The target is regulator of ribonuclease activity A from Escherichia coli. Its site is a patch of strands and loops where nonpolar side chains and glycines lie among charged residues.

Target sequence: MKYDTSELCDIYQEDVNVVEPLFSNFGGRASFGGQIITVKCFEDNGLLYDLLEQNGRGRVLVVDGGGSVRRALVDAELARLAVQNEWEGLVIYGAVRQVDDLEELDIGIQAMAAIPVGAAGEGIGESDVRVNFGGVTFFSGDHLYADNTGIILSEDPLDIE

Starting minibinder, 63 residues: MLNLEGLSEEEAFALLDELLEEARNDKEGRKEVAREFFHYMFIVRDDVDFMDEYQRRVERYRR

A model of the two together, with the target as the first chain:
């Protein structure tokens, strides 16, 4: 575990933005962090495949799925692609599925809920856009830190050591 | 091609339907219309309350 969000909040206080506690970790990595890339989509995960095919080392994908929990944006296939490309984690304002498989993967997956129904794959959405959820506004390039207590965001990287 | 400037939500969705129908036999064309509408309605205008309405319309043409 690399990060302790409770400790970081004690140190940095109002200098970090705390995401509202809407999420649970469905992945096998309890603590994760990195520089984020944002994406906005709605019940369609095609763009996520395009993004997660890229080198994800030190990066976290932040997905504004509109808060829909009717169709899962992330499944085991997509999550395995993210692990293959060394993504640190995913933060999903939406749902995931195949959670028994997800928990075996070395990646953080913070999401609102699990639902067994999959999303469309048309690729409609946009990346590198301002997204807002959980009382926080996210911009690509911001720094995210997460553990099983919560998620925090900072414009500048925090001094962890 | 797609211009939602100054349109009400009702007018914007009427235009969406018209363009999707015009492209009913052109899958790539329908995807481009849907992508442009998504951009203007939900990225530029930030009218997130209409995402369900949008989804219902585009799914009608995916079959």
């Amino acid at each position: 575990m690399k990060y302790d969000t409770s400790e970081l909040c004690d140190i940095y206080q109002e200098d970090v933005n705390v995401v509202e506690p809407l999420f649970s970790n469905f992945g096998g990595r309890a603590s994760f962090g990195g520089q984020i890339i944002t994406v906005k989509c709605f019940e369609d995960n095609g763009l996520l495949y395009d993004l997660l095919e890229q080198n994800g080392r030190g990066r976290v994908l932040v997905v504004d799925g509109g808060g829909s929990v009717r169709r899962a944006l992330v499944d085991a296939e997509l999550a395995r692609l993210a692990v293959q490309n060394e993504w640190e984690g995913l933060v999903i304002y939406g749902a995931v599925r195949q959670v028994d498989d997800l928990e075996e993967l070395d990646i953080g997956i913070q999401a609102m809920a699990a639902i067994p129904v999959g999303a469309a794959g048309e690729g409609i959405g946009e990346s590198d856009v301002r997204v807002n959820f959980g009382g926080v506004t996210f911009f690509s390039g911001d720094h995210l830190y997460a553990d099983n207590t919560g998620i925090i965001l900072s414009e500048d990287p925090l001094d962890i050591e | 091609m797609l211009n939602l400037e100054g349109l009400s939500e009702e007018e914007a969705f009427a235009l969406l339907d018209e363009l999707l129908e015009e492209a009913r036999n052109d899958k790539e064309g329908r995807k481009e219309v849907a992508r442009e509408f998504f951009h203007y309605m939900f990225i530029v205008r930030d009218d997130v309350d209409f995402m369900d309405e949008y989804q219902r319309r585009v799914e009608r043409y995916r079959r």

The binder's second helix initially meets target K40, C41 and I124 through E126, while its third lies against target F42, near target E43 and R70. All structures and outcomes here are computed, and none has been tested in the lab. Each step alters the best design so far, called the incumbent.

## Step 1: V48E and Y54L

Problem: In binder helix 3, V48 grazes target K40 and Y54 grazes target I124. What happens with V48E and Y54L?

Solution: Computed binding goes down, and the starting design stays. The variant has no reliable placement on the target, so contacts cannot tell us which substitution matters.

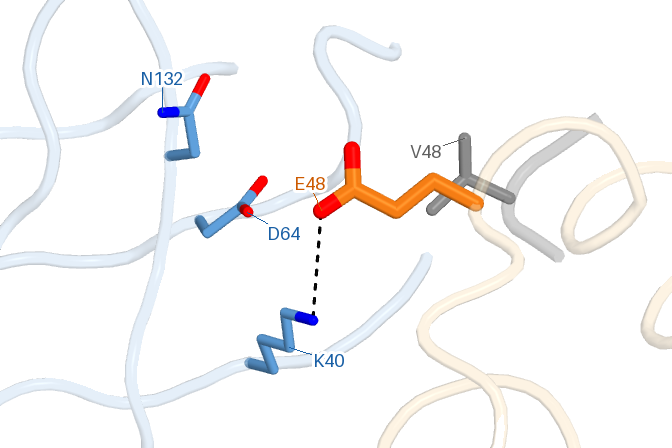
V48E is shown near target K40, D64 and N132, with the old side chain gray, the new one orange and target residues blue. Each close-up shows one of several predicted models, with close polar atoms joined by dashes; the text goes by what most predictions agree on, which may be fewer bonds.

## Step 2: F13I and A34Y

Problem: Binder F13, in helix 1, makes no lasting target contact, and A34, in helix 2, brushes target I124. What do F13I and A34Y do?

Solution: Computed binding goes up sharply, and both are kept. Their own contacts hardly change, but binder F42 now rests against target K40, C41 and F42. The pair may act indirectly by adjusting how the helices sit.

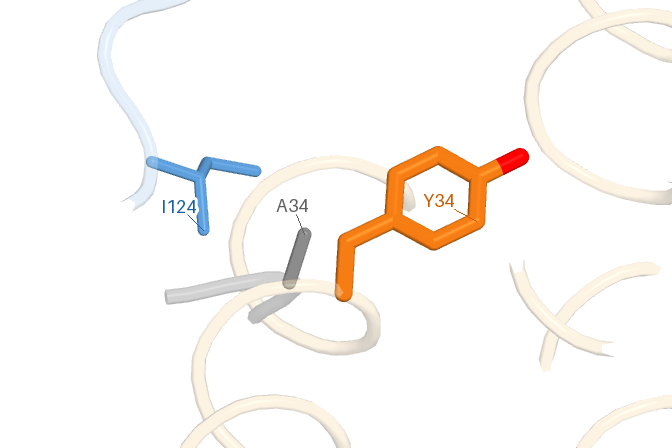
A34Y appears beside target I124.

## Step 3: F38I, Q55E and E59W

Problem: Binder F38, in helix 2, covers target C41, I124 and G125. In helix 3, Q55 touches target F42 and E43, and E59 forms a salt bridge with target R71. How do F38I, Q55E and E59W fare?

Solution: The variant scores below the incumbent and is dropped. Binder I38 keeps only target I124, E55 puts negative charge near target E43, and W59 trades its salt bridge for packing and a hydrogen bond. These costs plausibly outweigh the new contacts.

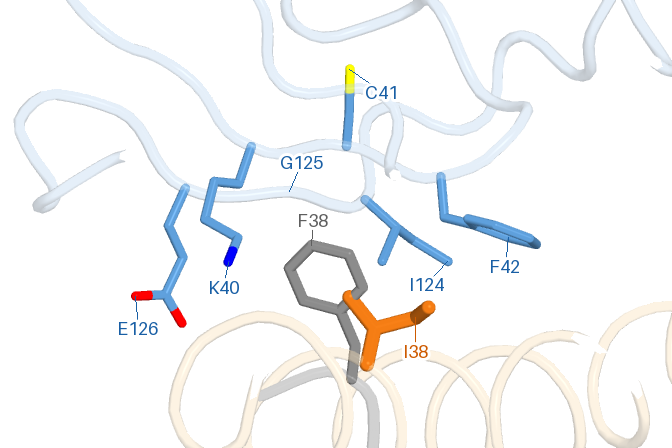
F38I is drawn with target K40, C41, F42 and I124 through E126.

## Step 4: V48G and Q55R

Problem: Binder V48 now rests on target G66, while Q55 meets target F42 and E43. What follows from V48G and Q55R?

Solution: Computed binding goes down steeply, so neither stays. Binder R55 forms a salt bridge with target E43 but approaches the target's positive R70. Binder G48 loses contact, and binder F42 loses its recently gained packing. Repulsion and glycine's tendency to loosen helices could both contribute.

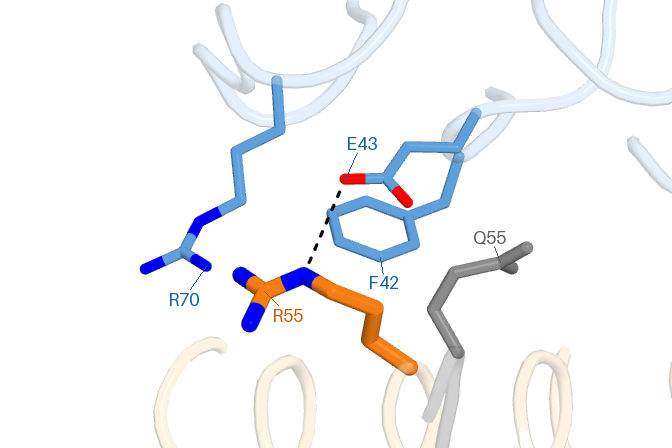
Q55R is shown with target F42, E43 and R70.

## Step 5: F42Y and M51L

Problem: Binder F42, in helix 2, nestles among target K40, C41, F42 and G66, with a backbone hydrogen bond to that lysine. Binder M51, in helix 3, touches target F42. What about F42Y and M51L?

Solution: The pair scores far below the incumbent and is discarded. No dependable bound arrangement emerges. Tyrosine's hydroxyl may be hard to bury, or branched leucine may fit less well than flexible methionine.

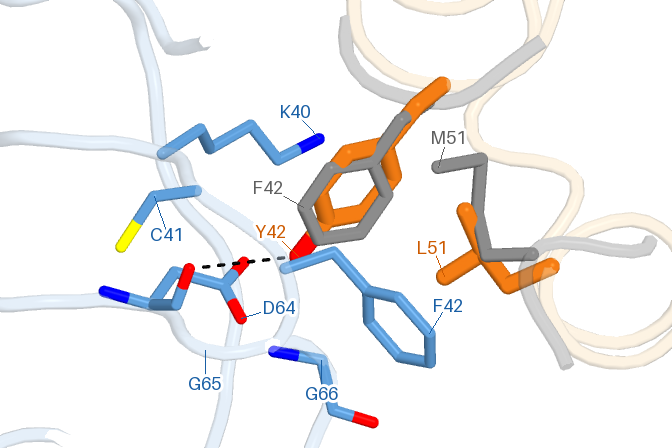
F42Y and M51L appear with target K40 through F42 and D64 through G66.

## Step 6: E36A, V48I and Q55R

Problem: Binder E36, in helix 2, has no steady target partner, V48 touches target G66, and Q55 touches target F42 and E43. How do E36A, V48I and Q55R compare?

Solution: They score far below the incumbent, which stays. Binder I48 only skims target G66, R55 again nears target R70, and binder F42 again loses packing. The resemblance to step 4 casts suspicion on arginine, though both steps also alter position 48.

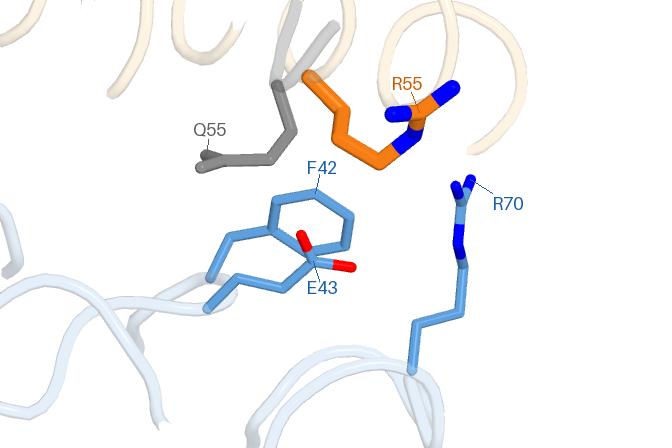
Q55R is drawn beside target F42, E43 and R70.

## Step 7: V48L and M51W

Problem: Binder V48 and M51 lie against target G66 and F42, respectively. What comes of enlarging both with V48L and M51W?

Solution: Computed binding goes down heavily, and neither is kept. The binder's position becomes uncertain, so crowding is only a possible explanation.

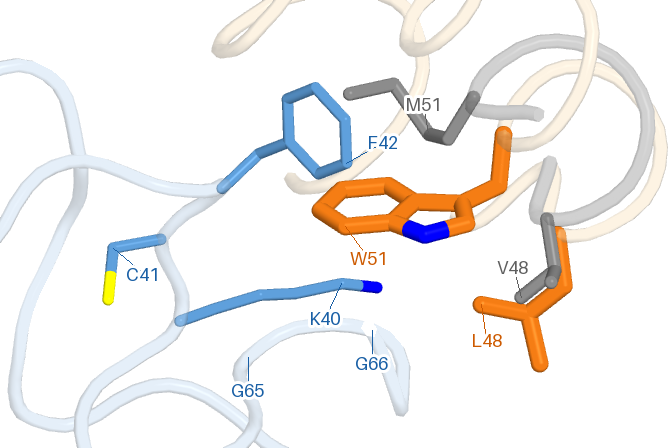
M51W and V48L are shown near target F42 and G66, with the old binder laid onto the new pose.

## Step 8: E36D, D47S and D52F

Problem: Binder E36 and loop residue D47 lack steady target contacts. Binder D52, in helix 3, pairs with target R70 but sits near target E43. What do E36D, D47S and D52F bring?

Solution: The variant scores far below the incumbent and is set aside, with no convincing docked structure. Losing the salt bridge might matter, as might disturbing the loop before helix 3.

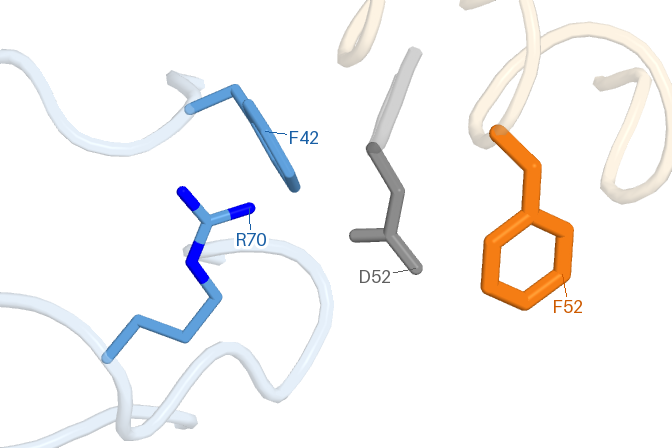
D52F appears with target F42 and R70.

## Step 9: L16D, V48A and Q55S

Problem: Binder L16, in helix 1, has no regular target contact. Binder V48 meets target G66, and Q55 meets target F42 and E43. Where do L16D, V48A and Q55S lead?

Solution: Computed binding goes down a long way, leaving the incumbent in place. The modelled complex is too uncertain to read. One possibility is that a charge replacing leucine disrupts the binder's own core.

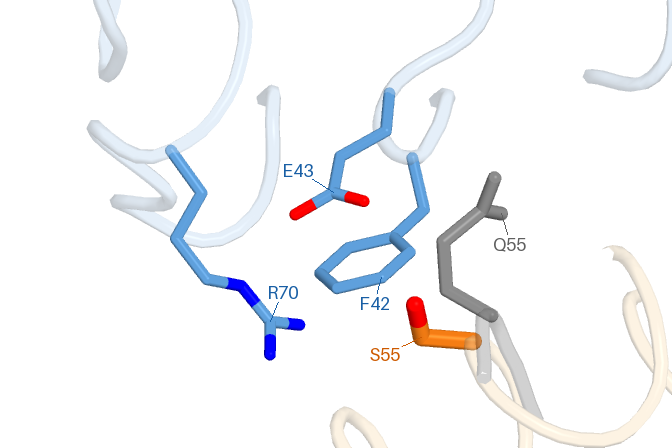
Q55S is shown beside target F42, E43 and R70.

## Step 10: D52E, R57Y and R62E

Problem: In binder helix 3, D52 pairs with target R70 near target E43, R57 has no steady target partner, and R62 grazes target E122. What results from D52E, R57Y and R62E?

Solution: The variant scores above the incumbent and replaces it. Binder E52 lies against target F42, shedding both the salt bridge and the like-charge neighbour. Binder Y57 and E62 make no lasting contact, while K31 gains a hydrogen bond to the backbone of target E122. Better packing and less repulsion may help, though no substitution is isolated.

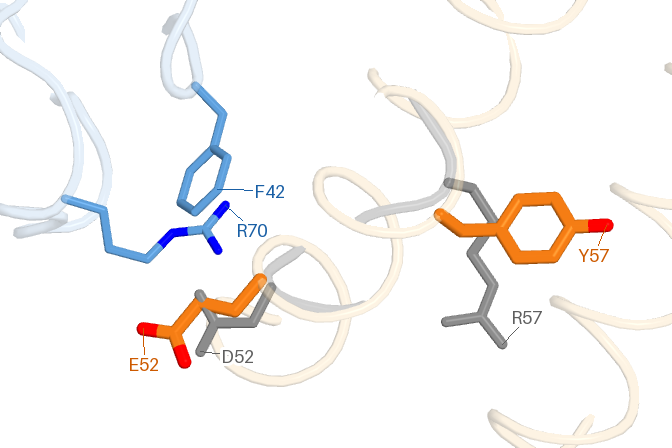
D52E and R57Y are drawn with target F42 and R70.

## Step 11: F38E, R56Q and E59W

Problem: Binder F38 spans target K40, C41 and I124 through E126. In helix 3, R56 leans on target R70 and E59 pairs with target R71. How do F38E, R56Q and E59W perform?

Solution: They score far below the incumbent and are dropped. No trustworthy pose remains. Putting a charge where an aromatic ring packed is a likely cost, although E59W is present both here and in step 3.

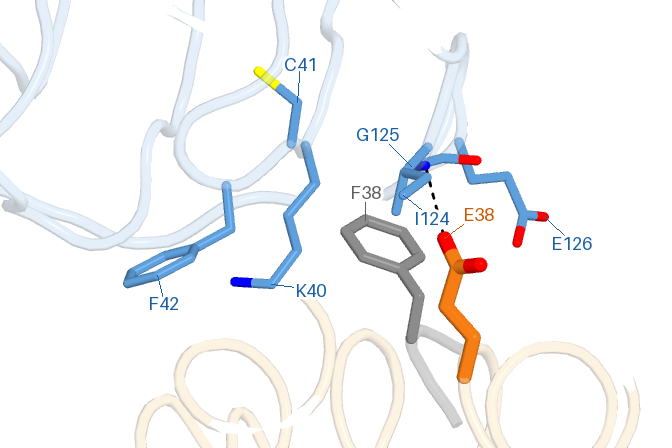
F38E appears among target K40, C41, F42 and I124 through E126.

## Step 12: V48A and Q55S

Problem: Binder V48 still touches target G66, and Q55 still touches target F42 and E43. What do V48A and Q55S do now?

Solution: Computed binding goes up slightly, and both carry forward. Binder A48 retains its contact, while S55 keeps target F42 and hydrogen-bonds to target E43 and R70. A small neutral hydroxyl may suit these opposite charges. This points toward L16D as the trouble in step 9, although the incumbent has since changed.

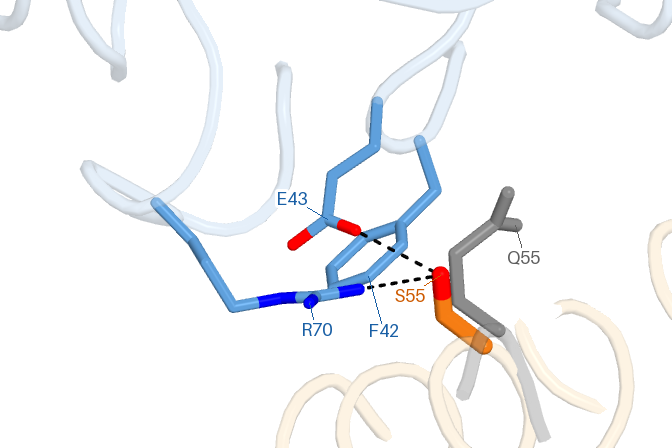
Q55S is drawn with target F42, E43 and R70.

## Step 13: R45L and F50L

Problem: Neither binder R45, in helix 2, nor F50, in helix 3, consistently touches the target. What is the effect of R45L and F50L?

Solution: Computed binding is about level, and the incumbent stays. Neither leucine engages the target, and contacts gained and lost elsewhere may cancel out.

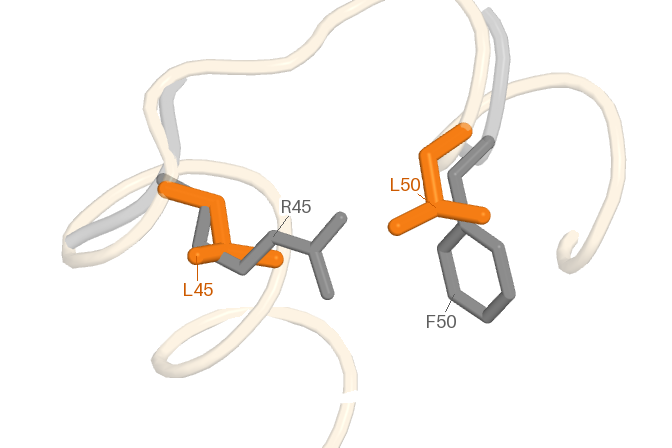
R45L and F50L are shown with no target residue close enough to draw.

## Step 14: F42V and S55W

Problem: Binder F42 sits among target K40, C41, F42 and G66, and S55 hydrogen-bonds to target E43 and R70. What happens with F42V and S55W?

Solution: Computed binding goes down sharply, and neither is adopted. The binder cannot be placed with confidence. Valine may leave a gap, while tryptophan may crowd the space serine occupied.

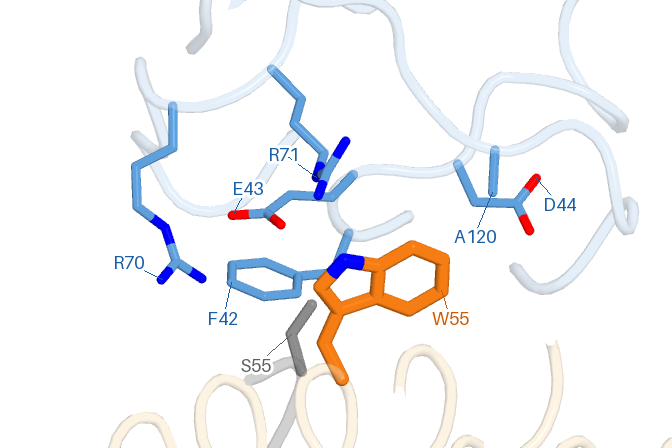
S55W appears with target F42, E43, D44, R70, R71 and A120.

## What this target wants

The best design comes from step 12 and carries F13I, A34Y, V48A, D52E, Q55S, R57Y and R62E. It scores far above the start, with a confidently predicted interface.

Final sequence: MLNLEGLSEEEAIALLDELLEEARNDKEGRKEVYREFFHYMFIVRDDADFMEEYSRYVERYER

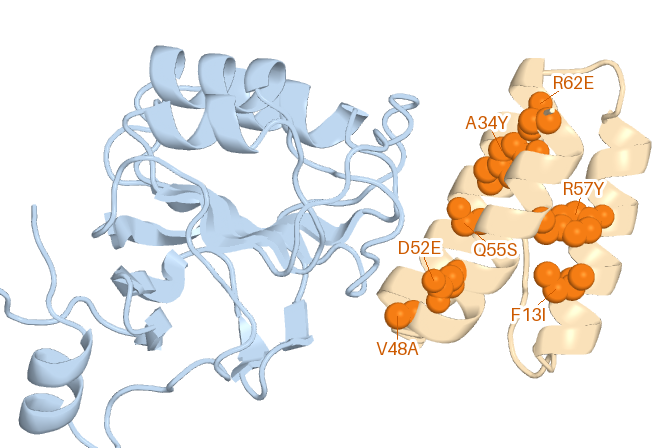
The final complex shows the target in pale blue, the binder in pale orange and side chains that differ from the start as orange spheres.

The predictions favor phenylalanines at binder positions 38 and 42, together covering target K40, C41, F42, G66, I124 and G125. Binder I43 and M51 extend that packing. Around it, binder H39 hydrogen-bonds to target E126, and salt bridges join binder K31 to target E122, binder D46 to target K40, and binder E59 to target R70 and R71.

In helix 3, they favor a compact nonpolar residue at binder position 48 and a neutral polar one at 55, with alanine and serine together slightly ahead. Positions with little direct contact also deserve attention, since the largest predicted gain comes with binder I13 and Y34.

Designs fare worse when they replace either central phenylalanine or binder M51, put charge or great bulk at 55, or add charge at the possibly buried binder position 16. Each of those substitutions comes alongside others, so these cautions remain inferences.